# Side-chain swaps in a minibinder against a Bacillota mRNA interferase

The target is an mRNA interferase from Bacillota, or possibly one domain of it: MKEFIYRKGDVFLADLGIPHGSEQGGRRPVVIIQNDDGCVYSPTVTMVPMTTAIKKPFQKSHYILRYSDCIRYRSMVEAEQIQTIDKDRIIRRIGHLDPRDISGIEEAMRNHFGFDIPDCIEAP

The starting design is a helical minibinder of 67 residues: QPLSEPDQIIYDFIQDVENLIGTEDFQDLLQNFINLYDEVMGSEDRKELSKEMQQLFASAVEEFKQQ

Predicted structure:
Amino acid sequence: MKEFIYRKGDVFLADLGIPHGSEQGGRRPVVIIQNDDGCVYSPTVTMVPMTTAIKKPFQKSHYILRYSDCIRYRSMVEAEQIQTIDKDRIIRRIGHLDPRDISGIEEAMRNHFGFDIPDCIEAP
Amino acid sequence: QPLSEPDQIIYDFIQDVENLIGTEDFQDLLQNFINLYDEVMGSEDRKELSKEMQQLFASAVEEFKQQ
Repeated sequence: MKEFIYRKGDVFLADLGIPHGSEQGGRRPVVIIQNDDGCVYSPTVTMVPMTTAIKKPFQKSHYILRYSDCIRYRSMVEAEQIQTIDKDRIIRRIGHLDPRDISGIEEAMRNHFGFDIPDCIEAP
Repeated sequence: QPLSEPDQIIYDFIQDVENLIGTEDFQDLLQNFINLYDEVMGSEDRKELSKEMQQLFASAVEEFKQQ
């Protein structure tokens, strides 16, 4: 039985299966974007897939990952490709993203979903 | 002066390719770079880049192809 610990920002190799239409599929790295507490007992995990096919790199729902030991090729995540998948699709852990990449992915998700939550009520 | 986000993305990619000249990863990263160049410069995304960055991008493609 494969039992992984899932932390936000972890990168795993996953098998997403046969894609339908423009959905991302097949075996590819995925980034866990779910809070750590929500992963522990669920049969599923929420993630965004990575791609090296960089299309529309300046779209605000896209985020270009930093080059690193676990991201050896210039890769992008597309927030619109977010999925909740069964943990049985997870093959192995690849690594963990730099905090700046995690923040960048979260901003791309905010842009994609249109969350206009005020940071605070500014006194001035 | 800080670069715009599009300019910063291209600048960082240029630096990554330059830093890998002579390594085993260079040819694959170069092809990834050329594909990005074609995607950006062949579309309206070109207008997101400053004129200076457009020129630097084109020059970098030509320089890296000669490595």

The site lies largely on target loops. Target F58 is surrounded by binder residues P6, I9 and I10 of helix 1, V40 of helix 2, D45 and E48 of helix 3, and the loop residue L49. Nearby, binder L36 rests on target I54 and P57, and binder E39 lies against target K55. On the more polar side of the site, binder D16 and D25 form salt bridges with target R74 and R72, respectively.

All structures and outcomes here are computed, so each change in binding is a prediction rather than a measurement. Residues belong to the binder unless marked as the target's.

## Trial 1: N32F

N32, in helix 2, only grazes target T52, I54 and R74. With the starting design as the baseline, N32F raises predicted affinity, and the swap is kept.

F32 packs against target I54, R74 and the strand residue I64. The ring probably fills a nonpolar space that a small amide covers poorly. Elsewhere, D12 gains a salt bridge with target R66, while D16 loses target R74 and both D16 and L20 leave target Y67.

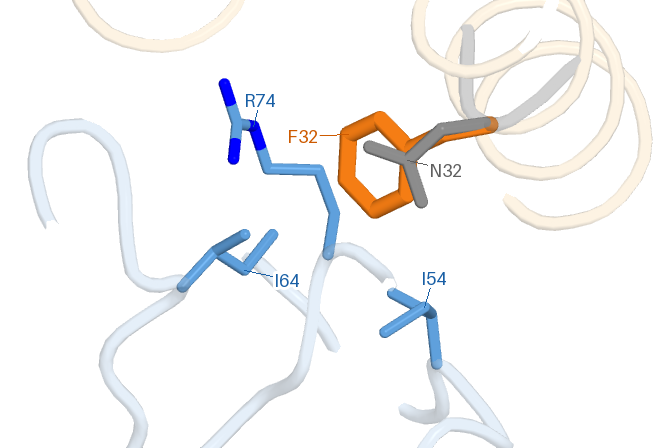
N32F beside target I54, I64 and R74, with the old binder laid onto the new pose, the old side chain gray, the new one orange and target residues blue. In every panel, a dashed line is a polar contact in that particular model; the discussion ignores those that don't recur across predictions.

## Trial 2: S43E

S43 sits in a loop and makes no lasting contact with the target. With S43E, the binder ends up binding far worse in the prediction, and the N32F design stays.

No reliable bound arrangement emerges, so contacts cannot explain the loss. Serine may help shape the turn into helix 3 in a way that glutamate cannot.

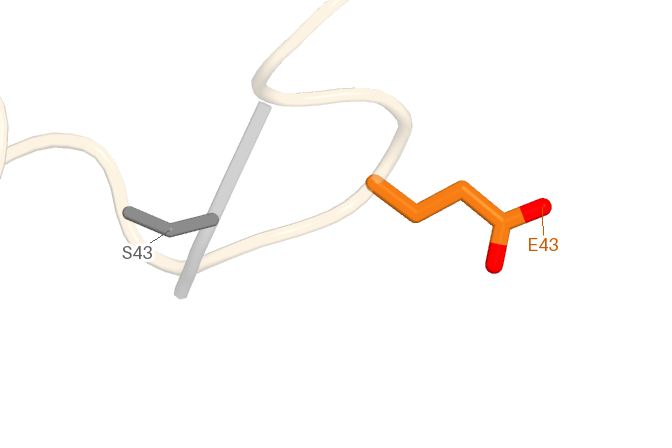
S43E laid onto the earlier design's pose, with no target residue near enough to draw.

## Trial 3: I9M and D16Q

In helix 1, I9 touches target F58, and D16 now pairs with target R66. Set against the best design so far, the I9M and D16Q variant is predicted to bind much more weakly and is dropped.

The variant cannot be placed with confidence. A more flexible chain beside the aromatic ring or the removal of a paired charge could be responsible.

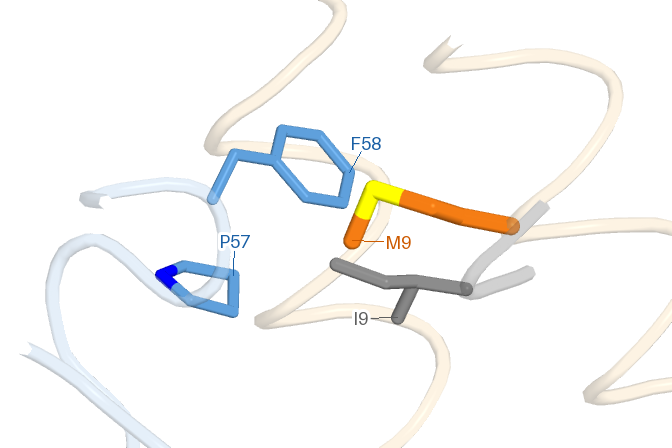
I9M laid onto the earlier design's pose, near target P57 and F58.

## Trial 4: E39D

E39, in helix 2, lies against target I54 and K55 and forms a salt bridge with that lysine. Under E39D, predicted affinity goes down sharply, so glutamate stays.

The modelled complex is uncertain. Aspartate keeps the charge but is one methylene shorter, which suggests that reach matters here.

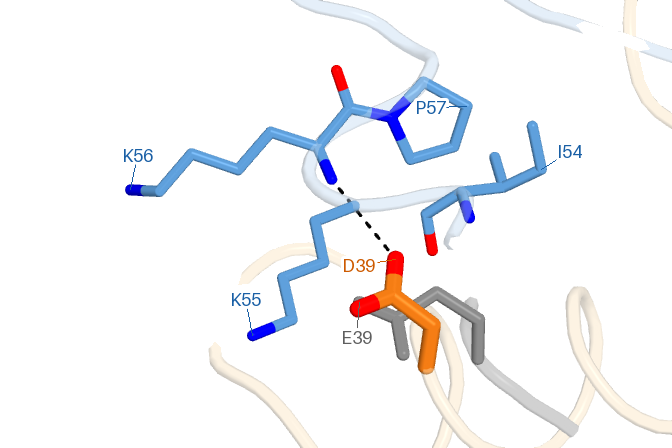
E39D beside target I54, K55, K56 and P57.

## Trial 5: D16K and D45T

D16 pairs with target R66, while D45 in helix 3 borders target F58. Should D16K and D45T be adopted, the target is expected to be held far more weakly. Neither is kept.

No dependable pose is found. Lysine would put a positive charge near an arginine, and the branched threonine may suit the helix poorly, but these effects are not separated.

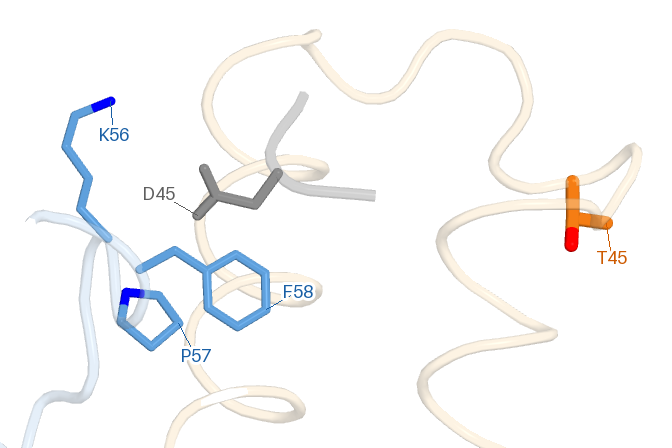
D45T laid onto the earlier design's pose, near target K56, P57 and F58.

## Trial 6: P6I and F32V

P6 touches target F58, and F32 covers target I54, I64 and R74. Relative to the best design so far, P6I with F32V greatly lowers predicted affinity, and both are discarded.

The binder's placement becomes uncertain. Valine is probably too small to replace the ring introduced in trial 1, although losing the proline may also contribute.

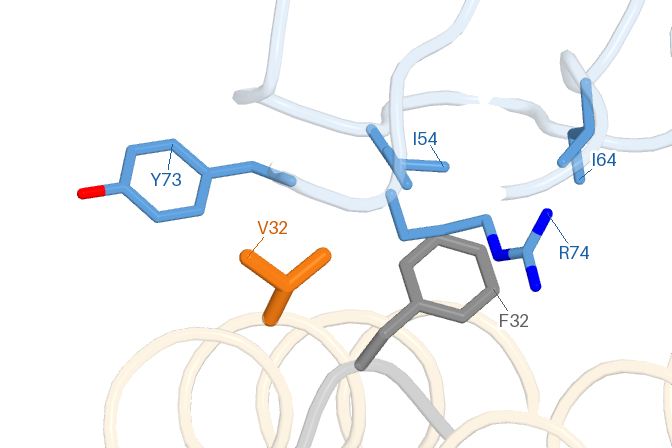
F32V among target I54, I64, Y73 and R74.

## Trial 7: E39M

This swap replaces the glutamate that contacts target I54 and K55 with a long, uncharged chain. With E39M, the binder ends up with far worse computed binding, and E39 remains.

There is no trustworthy pose to inspect. Methionine offers length without charge, and aspartate offers charge with less length, so the position appears to need both.

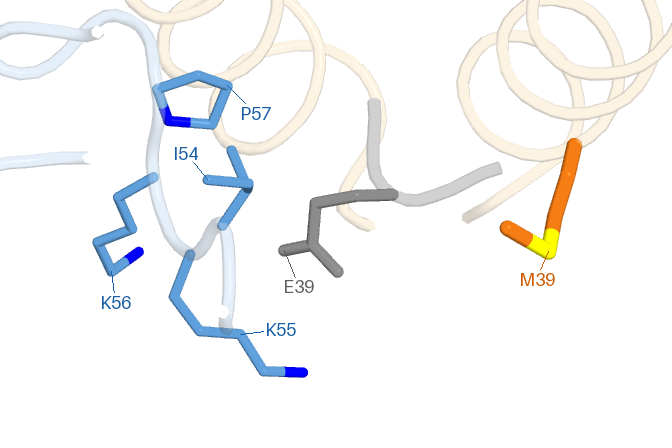
E39M laid onto the earlier design's pose, beside target I54 through P57.

## Trial 8: D12Y and L29I

D12 in helix 1 forms a salt bridge with target R66, and L29 in helix 2 leans on target R74. Compared with the best design so far, the D12Y and L29I variant is predicted to bind much more weakly and is set aside.

Both new residues touch the same partners, but the salt bridge disappears. E39 gains a hydrogen bond to the backbone of target K56, and E39 and V40 meet target P57. These contacts do not readily explain so large a loss. The bulk of tyrosine or the branching of isoleucine may fit poorly.

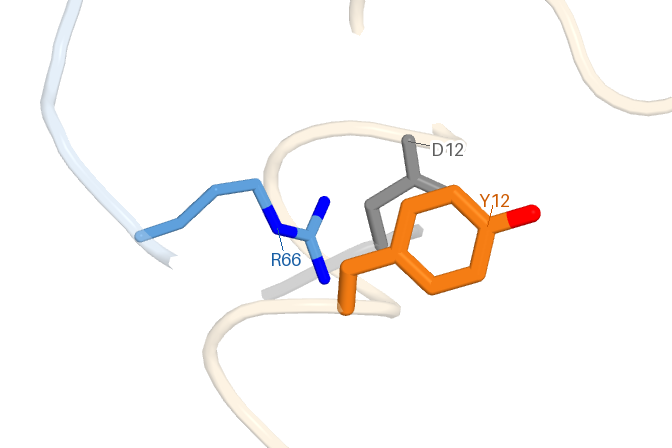
D12Y beside target R66.

## Trial 9: L29E, E39D and K47E

L29 contacts target R74, E39 pairs with target K55, and K47 in helix 3 has no regular partner on the target. Under L29E, E39D and K47E, computed affinity falls steeply, and none is retained.

No convincing complex forms in the model. E39D alone already gives a large loss, so little can be learned about the other swaps.

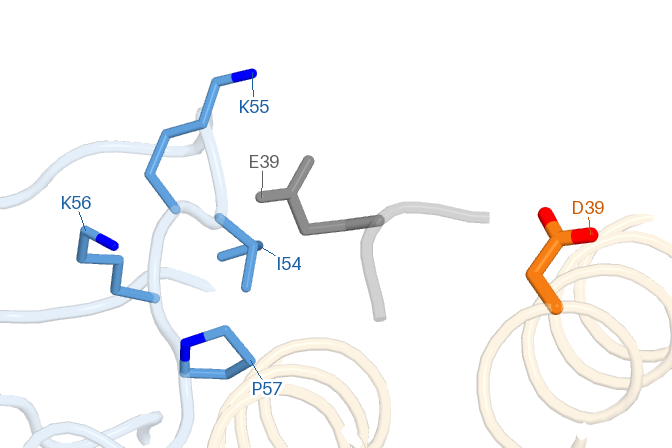
E39D laid onto the earlier design's pose, near target I54 through P57.

## Trial 10: E5R and L29R

E5 in helix 1 just brushes target K60, and L29 rests on target R74. Should E5R and L29R be adopted, the target is predicted to be held far more tightly. Both are carried forward with N32F.

R5 lies along target K60 and forms a hydrogen bond to the backbone of target F58. R29 still packs against target R74, despite their like charges. Arginine has a long hydrocarbon stem and a tip that donates hydrogen bonds, which may outweigh repulsion from these basic neighbours. The gain belongs to the pair, since neither is tested alone here.

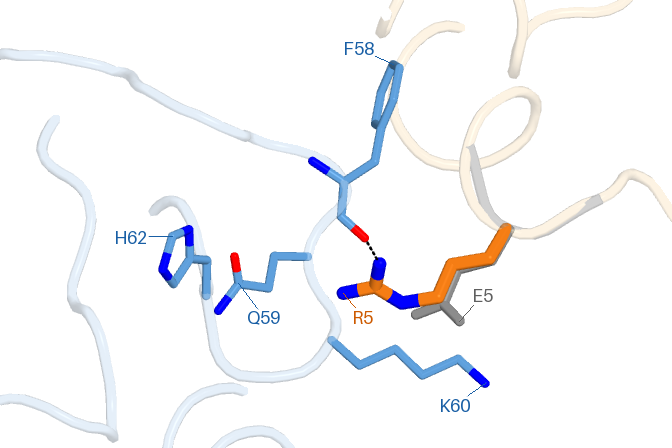
E5R beside target F58, Q59, K60 and H62.

## Trial 11: N35D and S43E

Neither N35 in helix 2 nor the loop residue S43 consistently touches the target. With N35D and S43E, the binder ends up binding far worse in the model, so the trial 10 design stands.

The pose is unresolved. The result resembles that of S43E alone and leaves the share of N35D open.

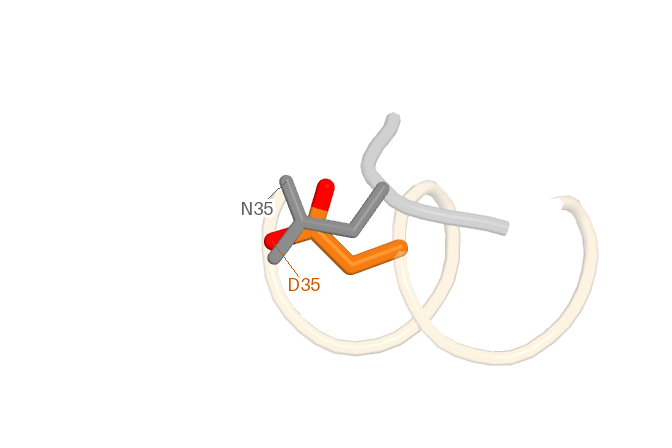
N35D laid onto the earlier design's pose, with no target residue close enough to show.

## Trial 12: D12N, R46K and E48Q

D12 pairs with target R66. In helix 3, R46 has no stable target contact, and E48 touches target F58. With the best design so far as the baseline, D12N, R46K and E48Q together raise predicted affinity, and all are kept.

N12 stays against target R66 without the salt bridge, Q48 stays against target F58, and K46 remains uninvolved. No new contact explains the gain. A neutral amide may be easier to bury beside the aromatic ring, but no single swap can be credited. The salt bridge at position 12 appears dispensable.

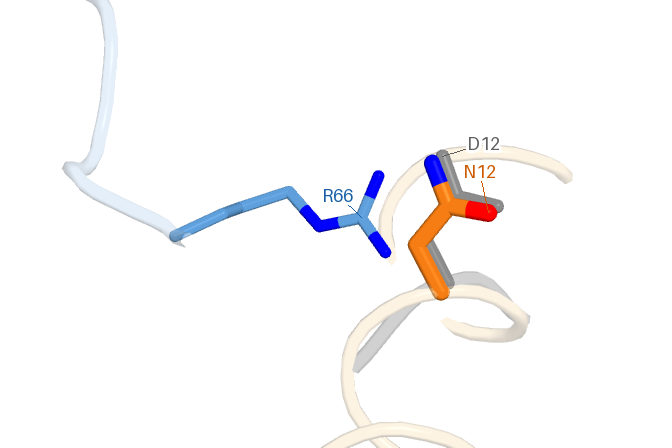
D12N beside target R66.

## Trial 13: F13H, E39D and S43E

F13 in helix 1 sits against target I64 and R66, E39 pairs with target K55, and S43 lacks a steady partner. Against the best design so far, the variant with F13H, E39D and S43E is predicted to bind far more weakly and is not kept.

H13 only skims target I64 and L65, and D39 has no lasting contact. The binder shifts, bringing D25, D28 and R29 onto target Y67, while N12 leaves target R66 and R29 leaves target R74. Because E39D and S43E are each costly alone, the histidine's effect is unclear.

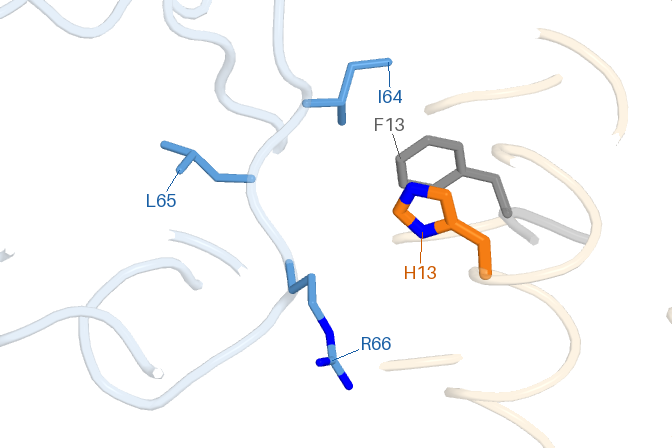
F13H near target I64, L65 and R66.

## Trial 14: D25S, I34V and E39D

All these positions lie in helix 2. D25 and I34 have no persistent target contacts in the current design, whereas E39 pairs with target K55. Under D25S, I34V and E39D, predicted affinity goes down substantially, and the swaps are dropped.

S25 and V34 remain unengaged. D39 loses the salt bridge and scarcely reaches target I54 and K55, supporting the inference that aspartate is too short.

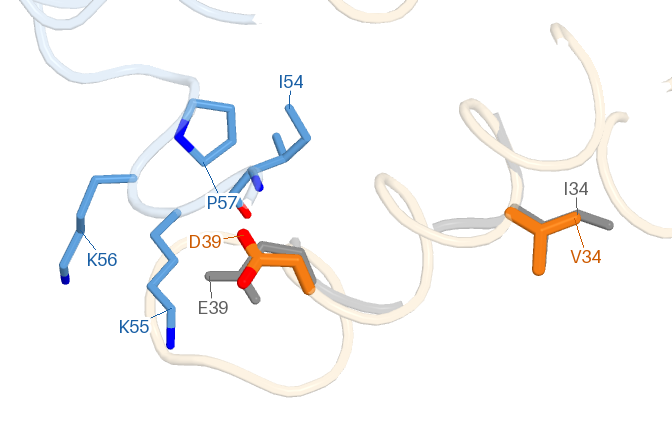
E39D and I34V, shown with target I54, K55, K56 and P57.

## Trial 15: R5Q

R5 bonds to the backbone of target F58 and lies along target K60. Should R5Q be adopted, the target is expected to be held much more weakly, so arginine stays.

Q5 preserves the hydrogen bond but loses the packing against target K60, and R29 no longer packs against target R74. This single swap suggests that the hydrogen bond is not enough, and that arginine's extra length or its charge matters.

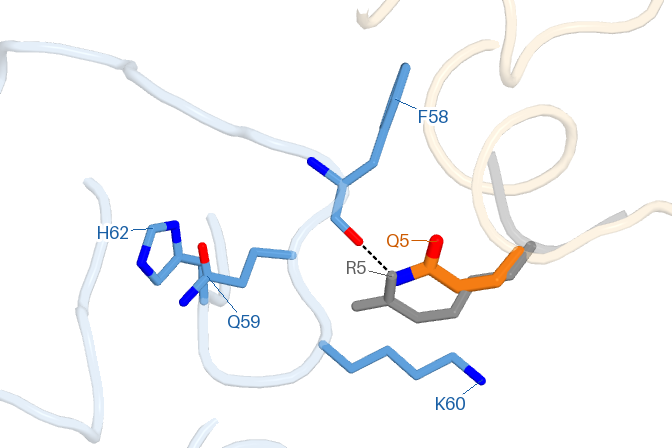
R5Q beside target F58, Q59, K60 and H62.

## Trial 16: P6D and D45E

P6 and D45 meet target F58 from helices 1 and 3. Relative to the best design so far, P6D with D45E sharply lowers computed affinity, and neither is adopted.

The variant has no well-defined placement. A new charge at position 6 or a longer acid at position 45 may disturb the pocket around the ring.

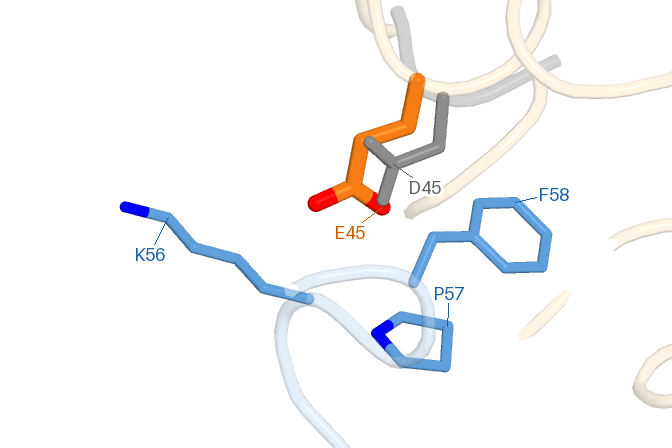
D45E near target K56, P57 and F58.

## Trial 17: N35D

N35, which has no regular target contact, is now changed alone. With N35D, the binder ends up with far worse predicted binding, and asparagine is retained.

D35 forms a salt bridge with target R74, and R29 moves away from that like charge. R5 gains hydrogen bonds to the backbone of target Q59 and H62, and L20 meets target Y67. However, F13 loses target R66, and D28 loses a salt bridge with target R72. The new pairing may pull the interface away from a better arrangement, though the contacts alone do not account for the size of the loss.

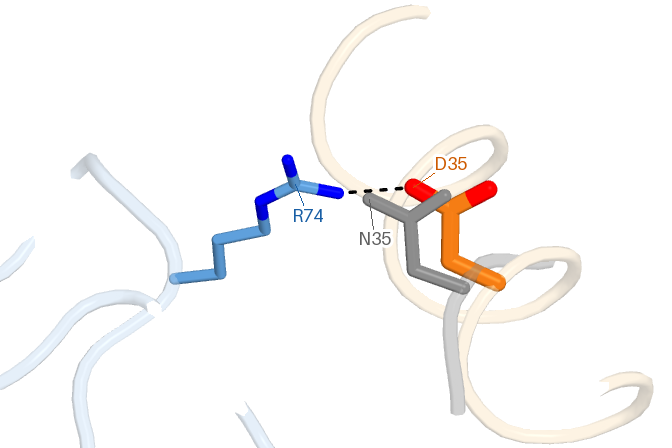
N35D beside target R74.

## Trial 18: E39D

The swap from trial 4 is repeated in the current design, where E39 still packs and pairs with target K55. Compared with the best design so far, the E39D variant is predicted to bind far more weakly and is discarded.

D39 instead touches target I54 and pairs with target R74. The binder shifts so that D28, R29 and F32 meet target Y67, while N12 and F13 leave target R66. The shorter acid seems to find another partner only at the expense of helix 1 contacts.

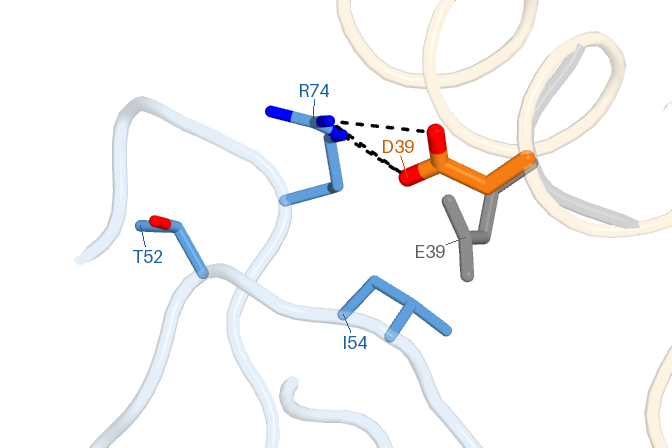
E39D near target T52, I54 and R74, with the old binder laid onto the new pose.

## Trial 19: F13H and S43E

F13 covers target I64 and R66, while S43 has no settled contact. Under F13H and S43E, predicted affinity drops steeply, and neither swap is kept.

The bound arrangement is uncertain. The smaller, more polar histidine may pack less well, but S43E could account for the loss by itself.

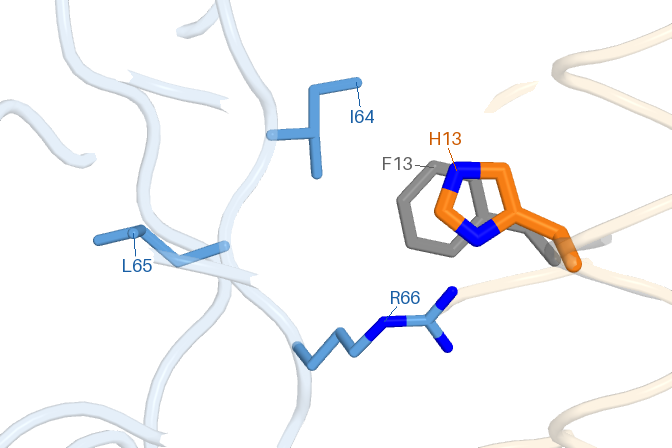
F13H beside target I64, L65 and R66.

## The design with E5R, D12N, L29R, N32F, R46K and E48Q

The best design overall comes from trial 12. It is predicted to bind far better than the starting design, and its interface is modelled with confidence.

Its sequence is: QPLSRPDQIIYNFIQDVENLIGTEDFQDRLQFFINLYDEVMGSEDKKQLSKEMQQLFASAVEEFKQQ

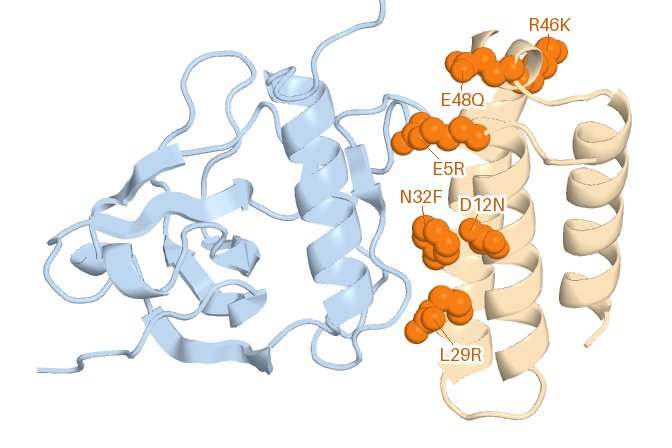
The whole final complex, with the target pale blue, the binder pale orange and side chains that differ from the start as orange spheres.

## What this target wants from a binder

The predictions favor a largely nonpolar pocket around target F58, built from P6, I9, I10, V40, D45, Q48 and L49, with L36 against neighbouring target P57. They also favor a large aromatic side chain at position 32, spanning target I54, I64 and R74. F13 extends this packing to target R66, although its contribution is never isolated.

Around this core, the clearest preferences are arginine at position 5, reaching the backbone of target F58 and lying along target K60, and glutamate at position 39, pairing with target K55. The best design also retains the acids D16 and D28 opposite target R66 and R72, and it accommodates a neutral amide at position 12 and arginine at position 29.

The predictions argue against shortening or neutralizing E39, replacing R5 with glutamine, and introducing aspartate at position 35 or glutamate at position 43. Swaps at positions 6, 9 and 45 also call for caution, though they are tested only in combinations. Although the site is rich in lysine and arginine, adding acids is not a reliable route to better predicted binding, and the reach and packing of each side chain appear to matter alongside its charge.